# Designing a minibinder against bHLH162

The target is the transcription factor bHLH162 from Arabidopsis thaliana.

Target sequence: MEPSHSNTGQSRSVDRKTVEKNRRMQMKSLYSELISLLPHHSSTEPLTLPDQLDEAANYIKKLQVNVEKKRERKRNLVATTTLEKLNSVGSSSVSSSVDVSVPRKLPKIEIQETGSIFHIFLVTSLEHKFMFCEIIRVLTEELGAEITHAGYSIVDDAVFHTLHCKVEEHDYGARSQIPERLEKIVNSVH

Starting binder: NEDEDAGLPPEERERRRRRKLKGRNFYIVPLADALANSTRSAIEEIYAKDEPSEEDKEDIKEFNEYLDVLAKIKGVLIRMINVLN

Computed backbone of the complex, before any changes:
């Protein structure tokens, strides 16, 4: 006869403390794992987790610059070779300005408020892909908004972001500032 | 600012800390995916060439290393988000 091994009430209380301890240990392990994935930083002082996350973002930015430099160089090499092969024929064929899909109307933002929840839609080009970072920073660190959903999709040269956030219902100052602050960020590049 | 948080009750200070951490995780994930998408496109552009150079072959190796590290960074960030929920 195997009793199911009833837990005592103190056992349930200890289980909750154990769960919270496990969560803290998970977070510490994840911090350590993130550090191991990033190049050595120059400081001997331990970074805070927010600073470590900023280092991750900076690393990604550096990799992006390198990838884009190499892509552009390769495109230029192909263009030069094509022109050399066509020099006897194709001086007139140079209307290669054909793909001027200038994102003149990007970035774009749309903000809808339903109750205490803001639905934010942002579309950026590759040129302004870091605008989402600034929007999130302003919402969470300056306006005290809590992000409840963040989604994105990448289509060609554009990133489509969907963001849901909420603000305390009594914080009318922050709520009134959200559309104005976010539109100012977007408009700063026009 | 850390000084602005110093006068707050402990529960409010922790709430602000968690909000900040969650927000940063949310914006770094799409950055990693955008770079991964661009990097895969760069590899595809090389494979479209008739005769890739030795530099192209070295770039493919480097780009695949980027994809590997980006996937690992993204995996860590997503797990952090799940812990913070």

All structures and binding outcomes here are computed predictions, with no experimental measurements behind them.

## Candidate 1

Problem: The parent, meaning the best design so far, is the starting binder. Its helix 2 takes two swaps, Ala42 to Tyr and Glu45 to Trp. Ala42 rests against target Arg71, and Glu45 forms salt bridges with target Arg71 and Arg75. Would you keep this candidate or drop it?

Solution: Drop it; predicted binding suffers. Both rings reach target Lys74, but this packing probably cannot replace the lost charge pairs.

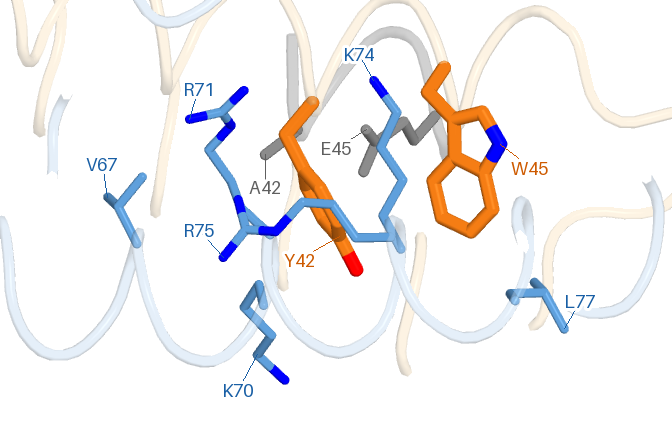
Ala42 to Tyr and Glu45 to Trp, with old side chains gray, new ones orange, and target residues, including Arg71, Lys74 and Arg75, blue. These views use one predicted model apiece and draw its polar contacts as dashes; a bond that most other predictions lack is treated as absent in the text.

## Candidate 2

Problem: The swaps are Ala34 to Ser in helix 2 and Met80 to Val in helix 3. Ala34 grazes target Ile154, while Met80 lies against target Met27, Leu30 and Leu34. Is this candidate worse at binding than the parent?

Solution: No, the predictions are comparable, and the parent stays. Ser34 hydrogen-bonds to target Lys129. Val80 trades target Leu34 for Tyr31, perhaps preserving enough hydrophobic contact.

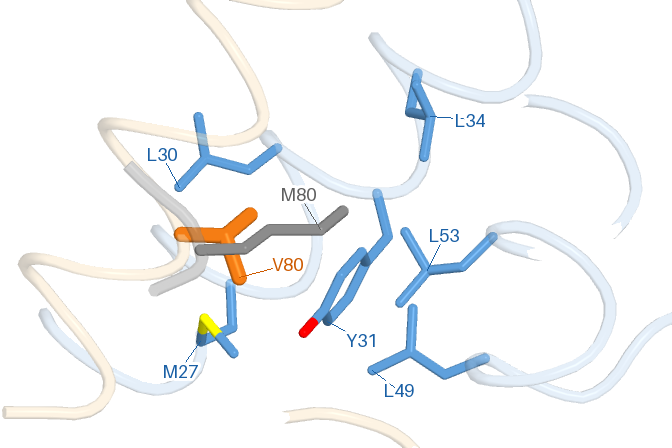
Met80 to Val, beside target Met27, Leu30, Tyr31 and Leu34.

## Candidate 3

Problem: Consider Leu31 to Asp, Arg79 to Leu and Asn85 to Tyr. Leu31 touches target Phe130 and Cys133, Arg79 contacts target Leu30 and Glu33, and the terminal Asn85 backbone hydrogen-bonds to target Arg23. Would these swaps be worth keeping?

Solution: No, modelled binding declines. Asp31 pairs with target Lys129, Leu79 loses the Glu33 salt bridge, and Tyr85 moves to target Ile147 and Thr148. Putting a charge at a hydrophobic contact may hurt, though any of the swaps could contribute.

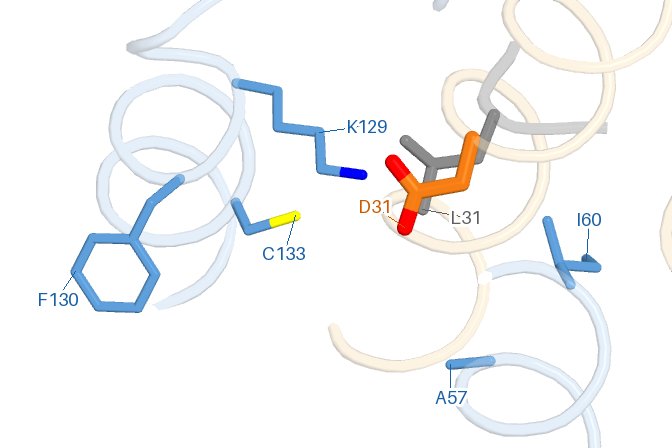
Leu31 to Asp, near target Lys129, Phe130 and Cys133.

## Candidate 4

Problem: Binder Phe26 covers target Ile147 and Ala150. In helix 3, Asp56 pairs with target Lys74, and Phe63 meets target Val67 and Lys70. What impact do Phe26 to Val, Asp56 to Trp and Phe63 to Asn have on binding?

Solution: Predicted strength falls sharply, and the binder shifts position. Val26 scarcely reaches Ala150, Trp56 replaces a salt bridge with packing, and Asn63 hydrogen-bonds to Lys70 but leaves Val67. Losing two aromatic contacts and a charge pair together is the likely cause.

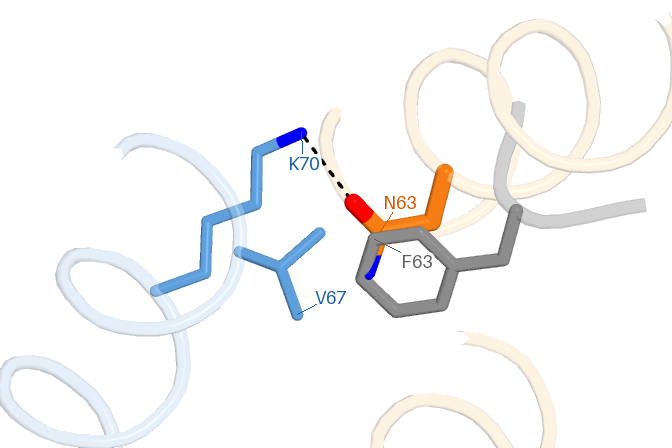
Phe63 to Asn, beside target Val67 and Lys70.

## Candidate 5

Problem: In helix 2, Arg18 sits near the similarly charged target Arg23, and Ala34 brushes target Ile154. Do Arg18 to Lys and Ala34 to Met bring stronger binding?

Solution: Yes, slightly stronger binding is predicted, and this becomes the parent. Lys18 remains near Arg23, while Met34 reaches target Phe132 and Tyr152. A longer nonpolar chain meeting these rings plausibly helps, although neither swap is tested alone.

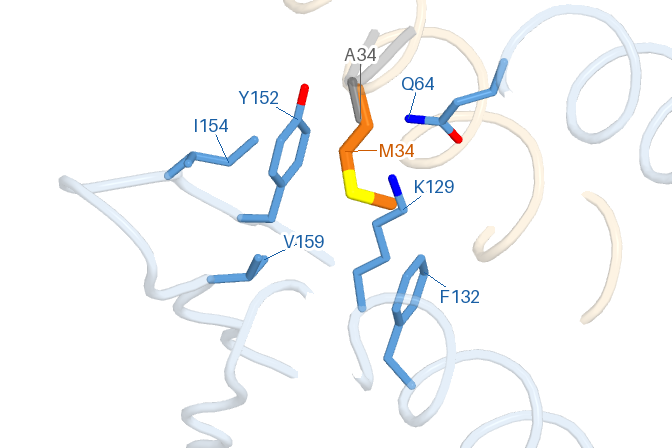
Ala34 to Met, near target Phe132, Tyr152 and Ile154.

## Candidate 6

Problem: Helix 2 takes Ala32 to Thr, Ser38 to Leu and Ser41 to Glu. Ala32 and Ser41 lightly touch target Ile60 and Arg71, respectively, and Ser38 hydrogen-bonds to target Glu68. Keep or drop?

Solution: Drop it; computed binding suffers slightly. Thr32 meets Ile60, and Leu38 packs around Glu68 without the hydrogen bond. Glu41 pairs with Arg71 but approaches target Asp157. The lost bond and added repulsion may outweigh the gains.

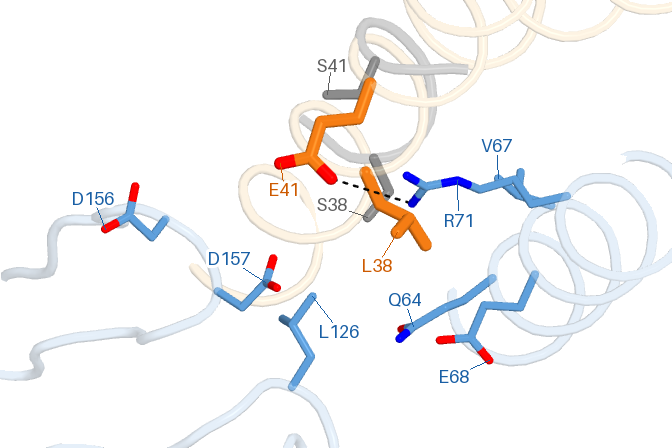
Ser38 to Leu and Ser41 to Glu, near target Glu68, Arg71 and Asp157.

## Candidate 7

Problem: The swaps are Arg24 to Lys and Asn37 to Ile, in helix 2. Arg24 pairs with target Asp54 and Glu141 and hydrogen-bonds to the target Pro50 backbone. Asn37 grazes target Ile154. Is binding worse than the parent's?

Solution: No, it is predicted to be similar, so the parent stands. Lys24 keeps both salt bridges but loses the hydrogen bond, while Ile37 settles against target Tyr152 and Ile154. The effects may be small or may cancel.

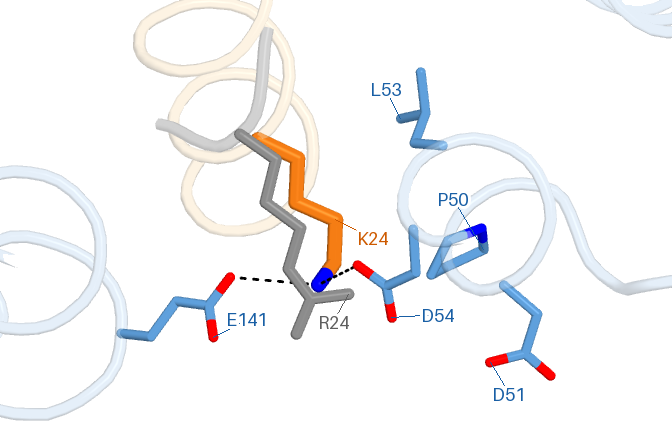
Arg24 to Lys, near target Pro50, Asp54 and Glu141.

## Candidate 8

Problem: Binder Arg19 lies along target Gly144 through Glu146, Leu21 touches target Leu49 and Pro50, and Met34 meets target Phe132 and Tyr152. Would Arg19 to Leu, Leu21 to Trp and Met34 to Ser be worth adopting?

Solution: No, expected binding declines. Leu19 keeps the same neighbours, Trp21 reaches target Met27 and Tyr31, and Ser34 touches only target Lys129. Losing methionine's packing could contribute, as could tryptophan's bulk.

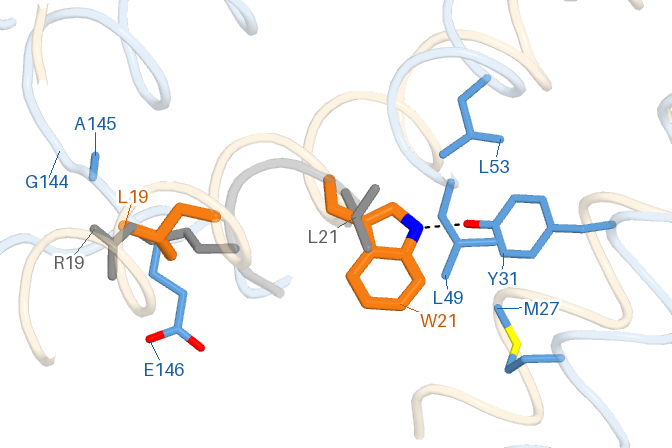
Arg19 to Leu and Leu21 to Trp, near target Tyr31, Leu49 and Glu146.

## Candidate 9

Problem: Arg24 to Lys returns, with Glu62 to Leu in helix 3. Arg24 contacts target Pro50, Leu53, Asp54 and Glu141. Glu62 hydrogen-bonds to target Asn66 and pairs with target Lys70. Does stronger binding result?

Solution: Yes, the prediction improves slightly, and both swaps enter the parent. Lys24 retains the salt bridges, while Leu62 only skims Asn66 and Lys70. These contacts do not explain the gain.

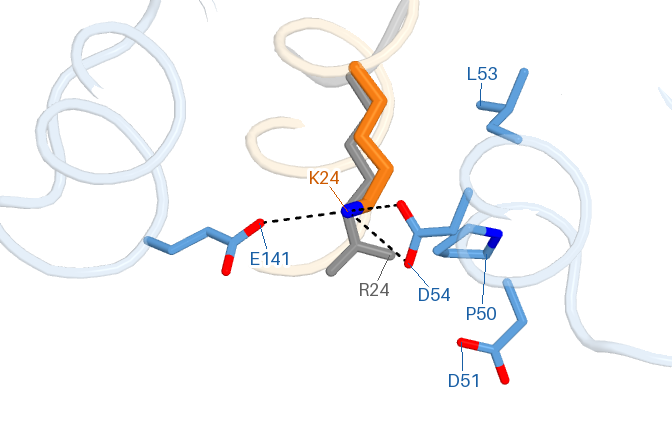
Arg24 to Lys, beside target Leu53, Asp54 and Glu141.

## Candidate 10

Problem: Binder Arg19 now hydrogen-bonds to the target Thr140 backbone and lies along target Gly144 through Glu146. Val29 brushes target Tyr152. How do Arg19 to Tyr and Val29 to Lys affect binding?

Solution: Modelled strength is essentially unaffected, and the parent stays. Tyr19 touches target Ala145 and Glu146, and Lys29 finds no lasting partner. Neither original side chain appears essential.

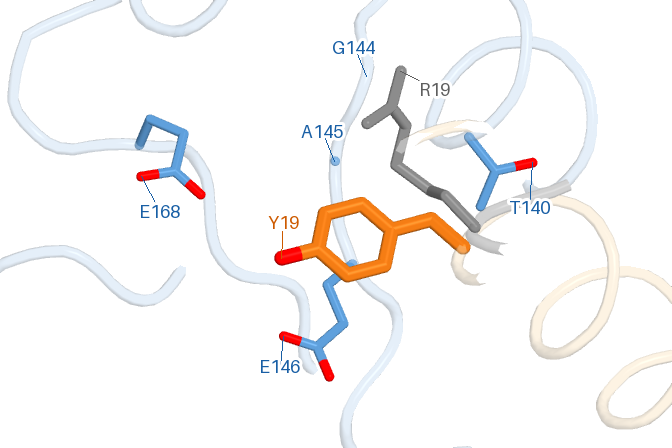
Arg19 to Tyr, near target Thr140, Ala145 and Glu146.

## Candidate 11

Problem: Gly7 to Asp changes a loop residue with no stable target contact. Ile46 to Leu changes a helix 2 residue resting on target Lys74. Would you keep the pair or drop it?

Solution: Either way; predicted binding hardly shifts, and the parent is retained. Asp7 remains unengaged and Leu46 still meets Lys74, which probably explains the tie.

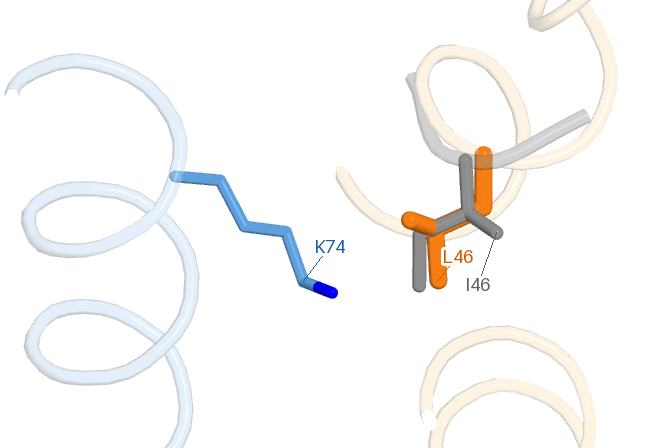
Ile46 to Leu, beside target Lys74.

## Candidate 12

Problem: The swaps are Glu4 to Tyr in helix 1 and Lys72 to Val in helix 3. Glu4 has no consistent target partner, and Lys72 leans on target Leu37. Does this candidate bind worse?

Solution: No, computed binding is comparable, and the parent remains. Tyr4 grazes target Glu142. Val72 keeps the Leu37 contact, which apparently needs no charge.

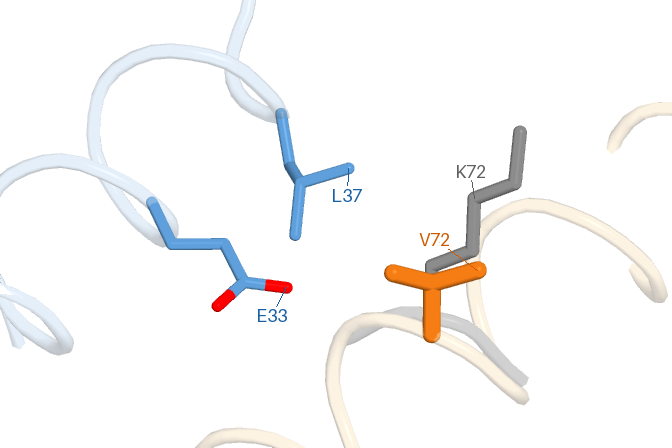
Lys72 to Val, near target Glu33 and Leu37.

## Candidate 13

Problem: Helix 2 takes Pro30 to Ala, Leu35 to Gly and Asn37 to Ile. Pro30 touches target Phe132 and Tyr152; Leu35 meets target Ile60, Leu63, Gln64 and Val67; Asn37 touches target Ile154. Are these worth keeping?

Solution: Yes, predicted binding improves, making this the parent. Ala30 contacts target Phe132 and Cys133, Ile37 spans target Lys129, Tyr152 and Ile154, and Gly35 touches little. Removing proline may relax the helix and, with isoleucine's packing, offset the lost leucine, but no swap can be credited alone.

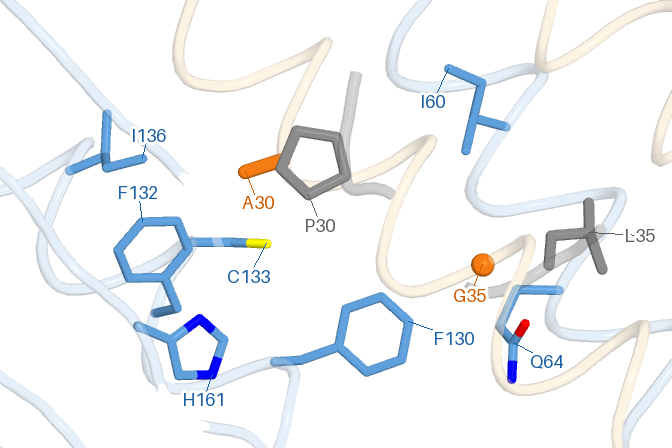
Leu35 to Gly and Pro30 to Ala, near target Gln64, Phe132 and Cys133.

## Candidate 14

Problem: Binder Phe26 covers target Ile147 and Ala150, Ile46 touches target Lys74, and Asp59 pairs with target Lys70 and Lys74. Do Phe26 to Tyr, Ile46 to Trp and Asp59 to Tyr strengthen binding?

Solution: No; predicted binding roughly matches the parent, which stays. Tyr26 preserves the ring's contacts, Trp46 adds target Arg71 and Arg75, and Tyr59 rests on Lys70. Extra packing may balance the lost salt bridges.

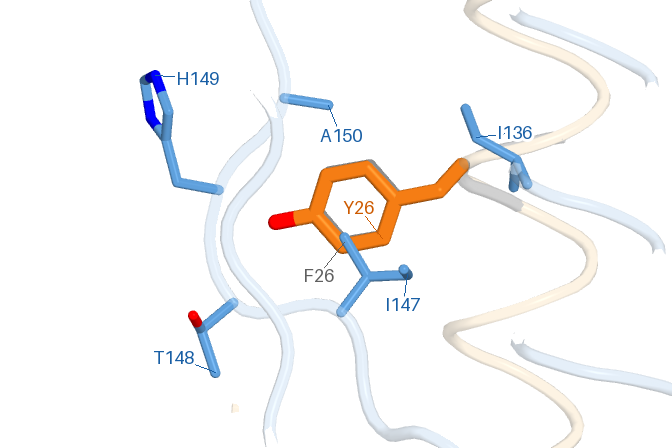
Phe26 to Tyr, beside target Ile147 and Ala150.

## What the predictions favor

Candidate 13 is best overall, with far better predicted binding than the start. It carries Arg18 to Lys, Arg24 to Lys, Pro30 to Ala, Ala34 to Met, Leu35 to Gly, Asn37 to Ile and Glu62 to Leu.

Final binder: NEDEDAGLPPEERERRRKRKLKGKNFYIVALADMGAISTRSAIEEIYAKDEPSEEDKEDIKLFNEYLDVLAKIKGVLIRMINVLN

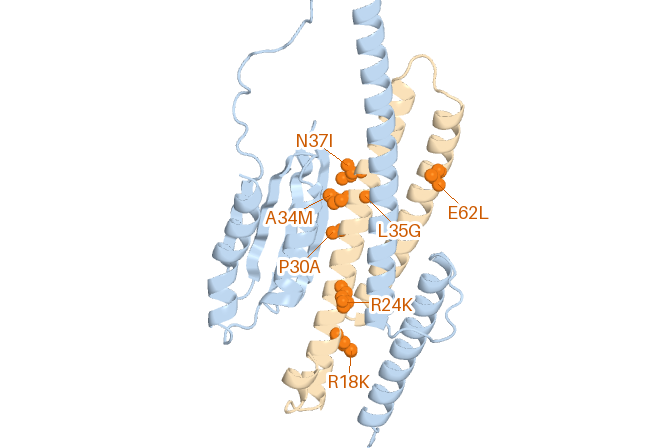
The final complex, with the target pale blue, the binder pale orange, and side chains that differ from the start as orange spheres.

Because the swaps come in groups, preferences at single positions are inferences. On binder helix 2, the predictions favor an aromatic ring at 26 against target Ile147 and Ala150. They also favor alanine at 30 and larger nonpolar chains at 31, 34 and 37, facing the target surface around Phe130, Cys133 and Tyr152. On helix 3, hydrophobic residues at 63 and 80 suit target Val67 and Met27, respectively.

Complementary charges complete the interface: a positive residue at binder 24 for target Asp54, and acids at 45 and 56 for target Arg71 and Lys74. Binder positions 4, 7, 29, 46 and 72 appear tolerant. The predictions argue against a charge at 31, small replacements for the rings at 26 and 63, and tryptophan in place of the acids at 45 and 56.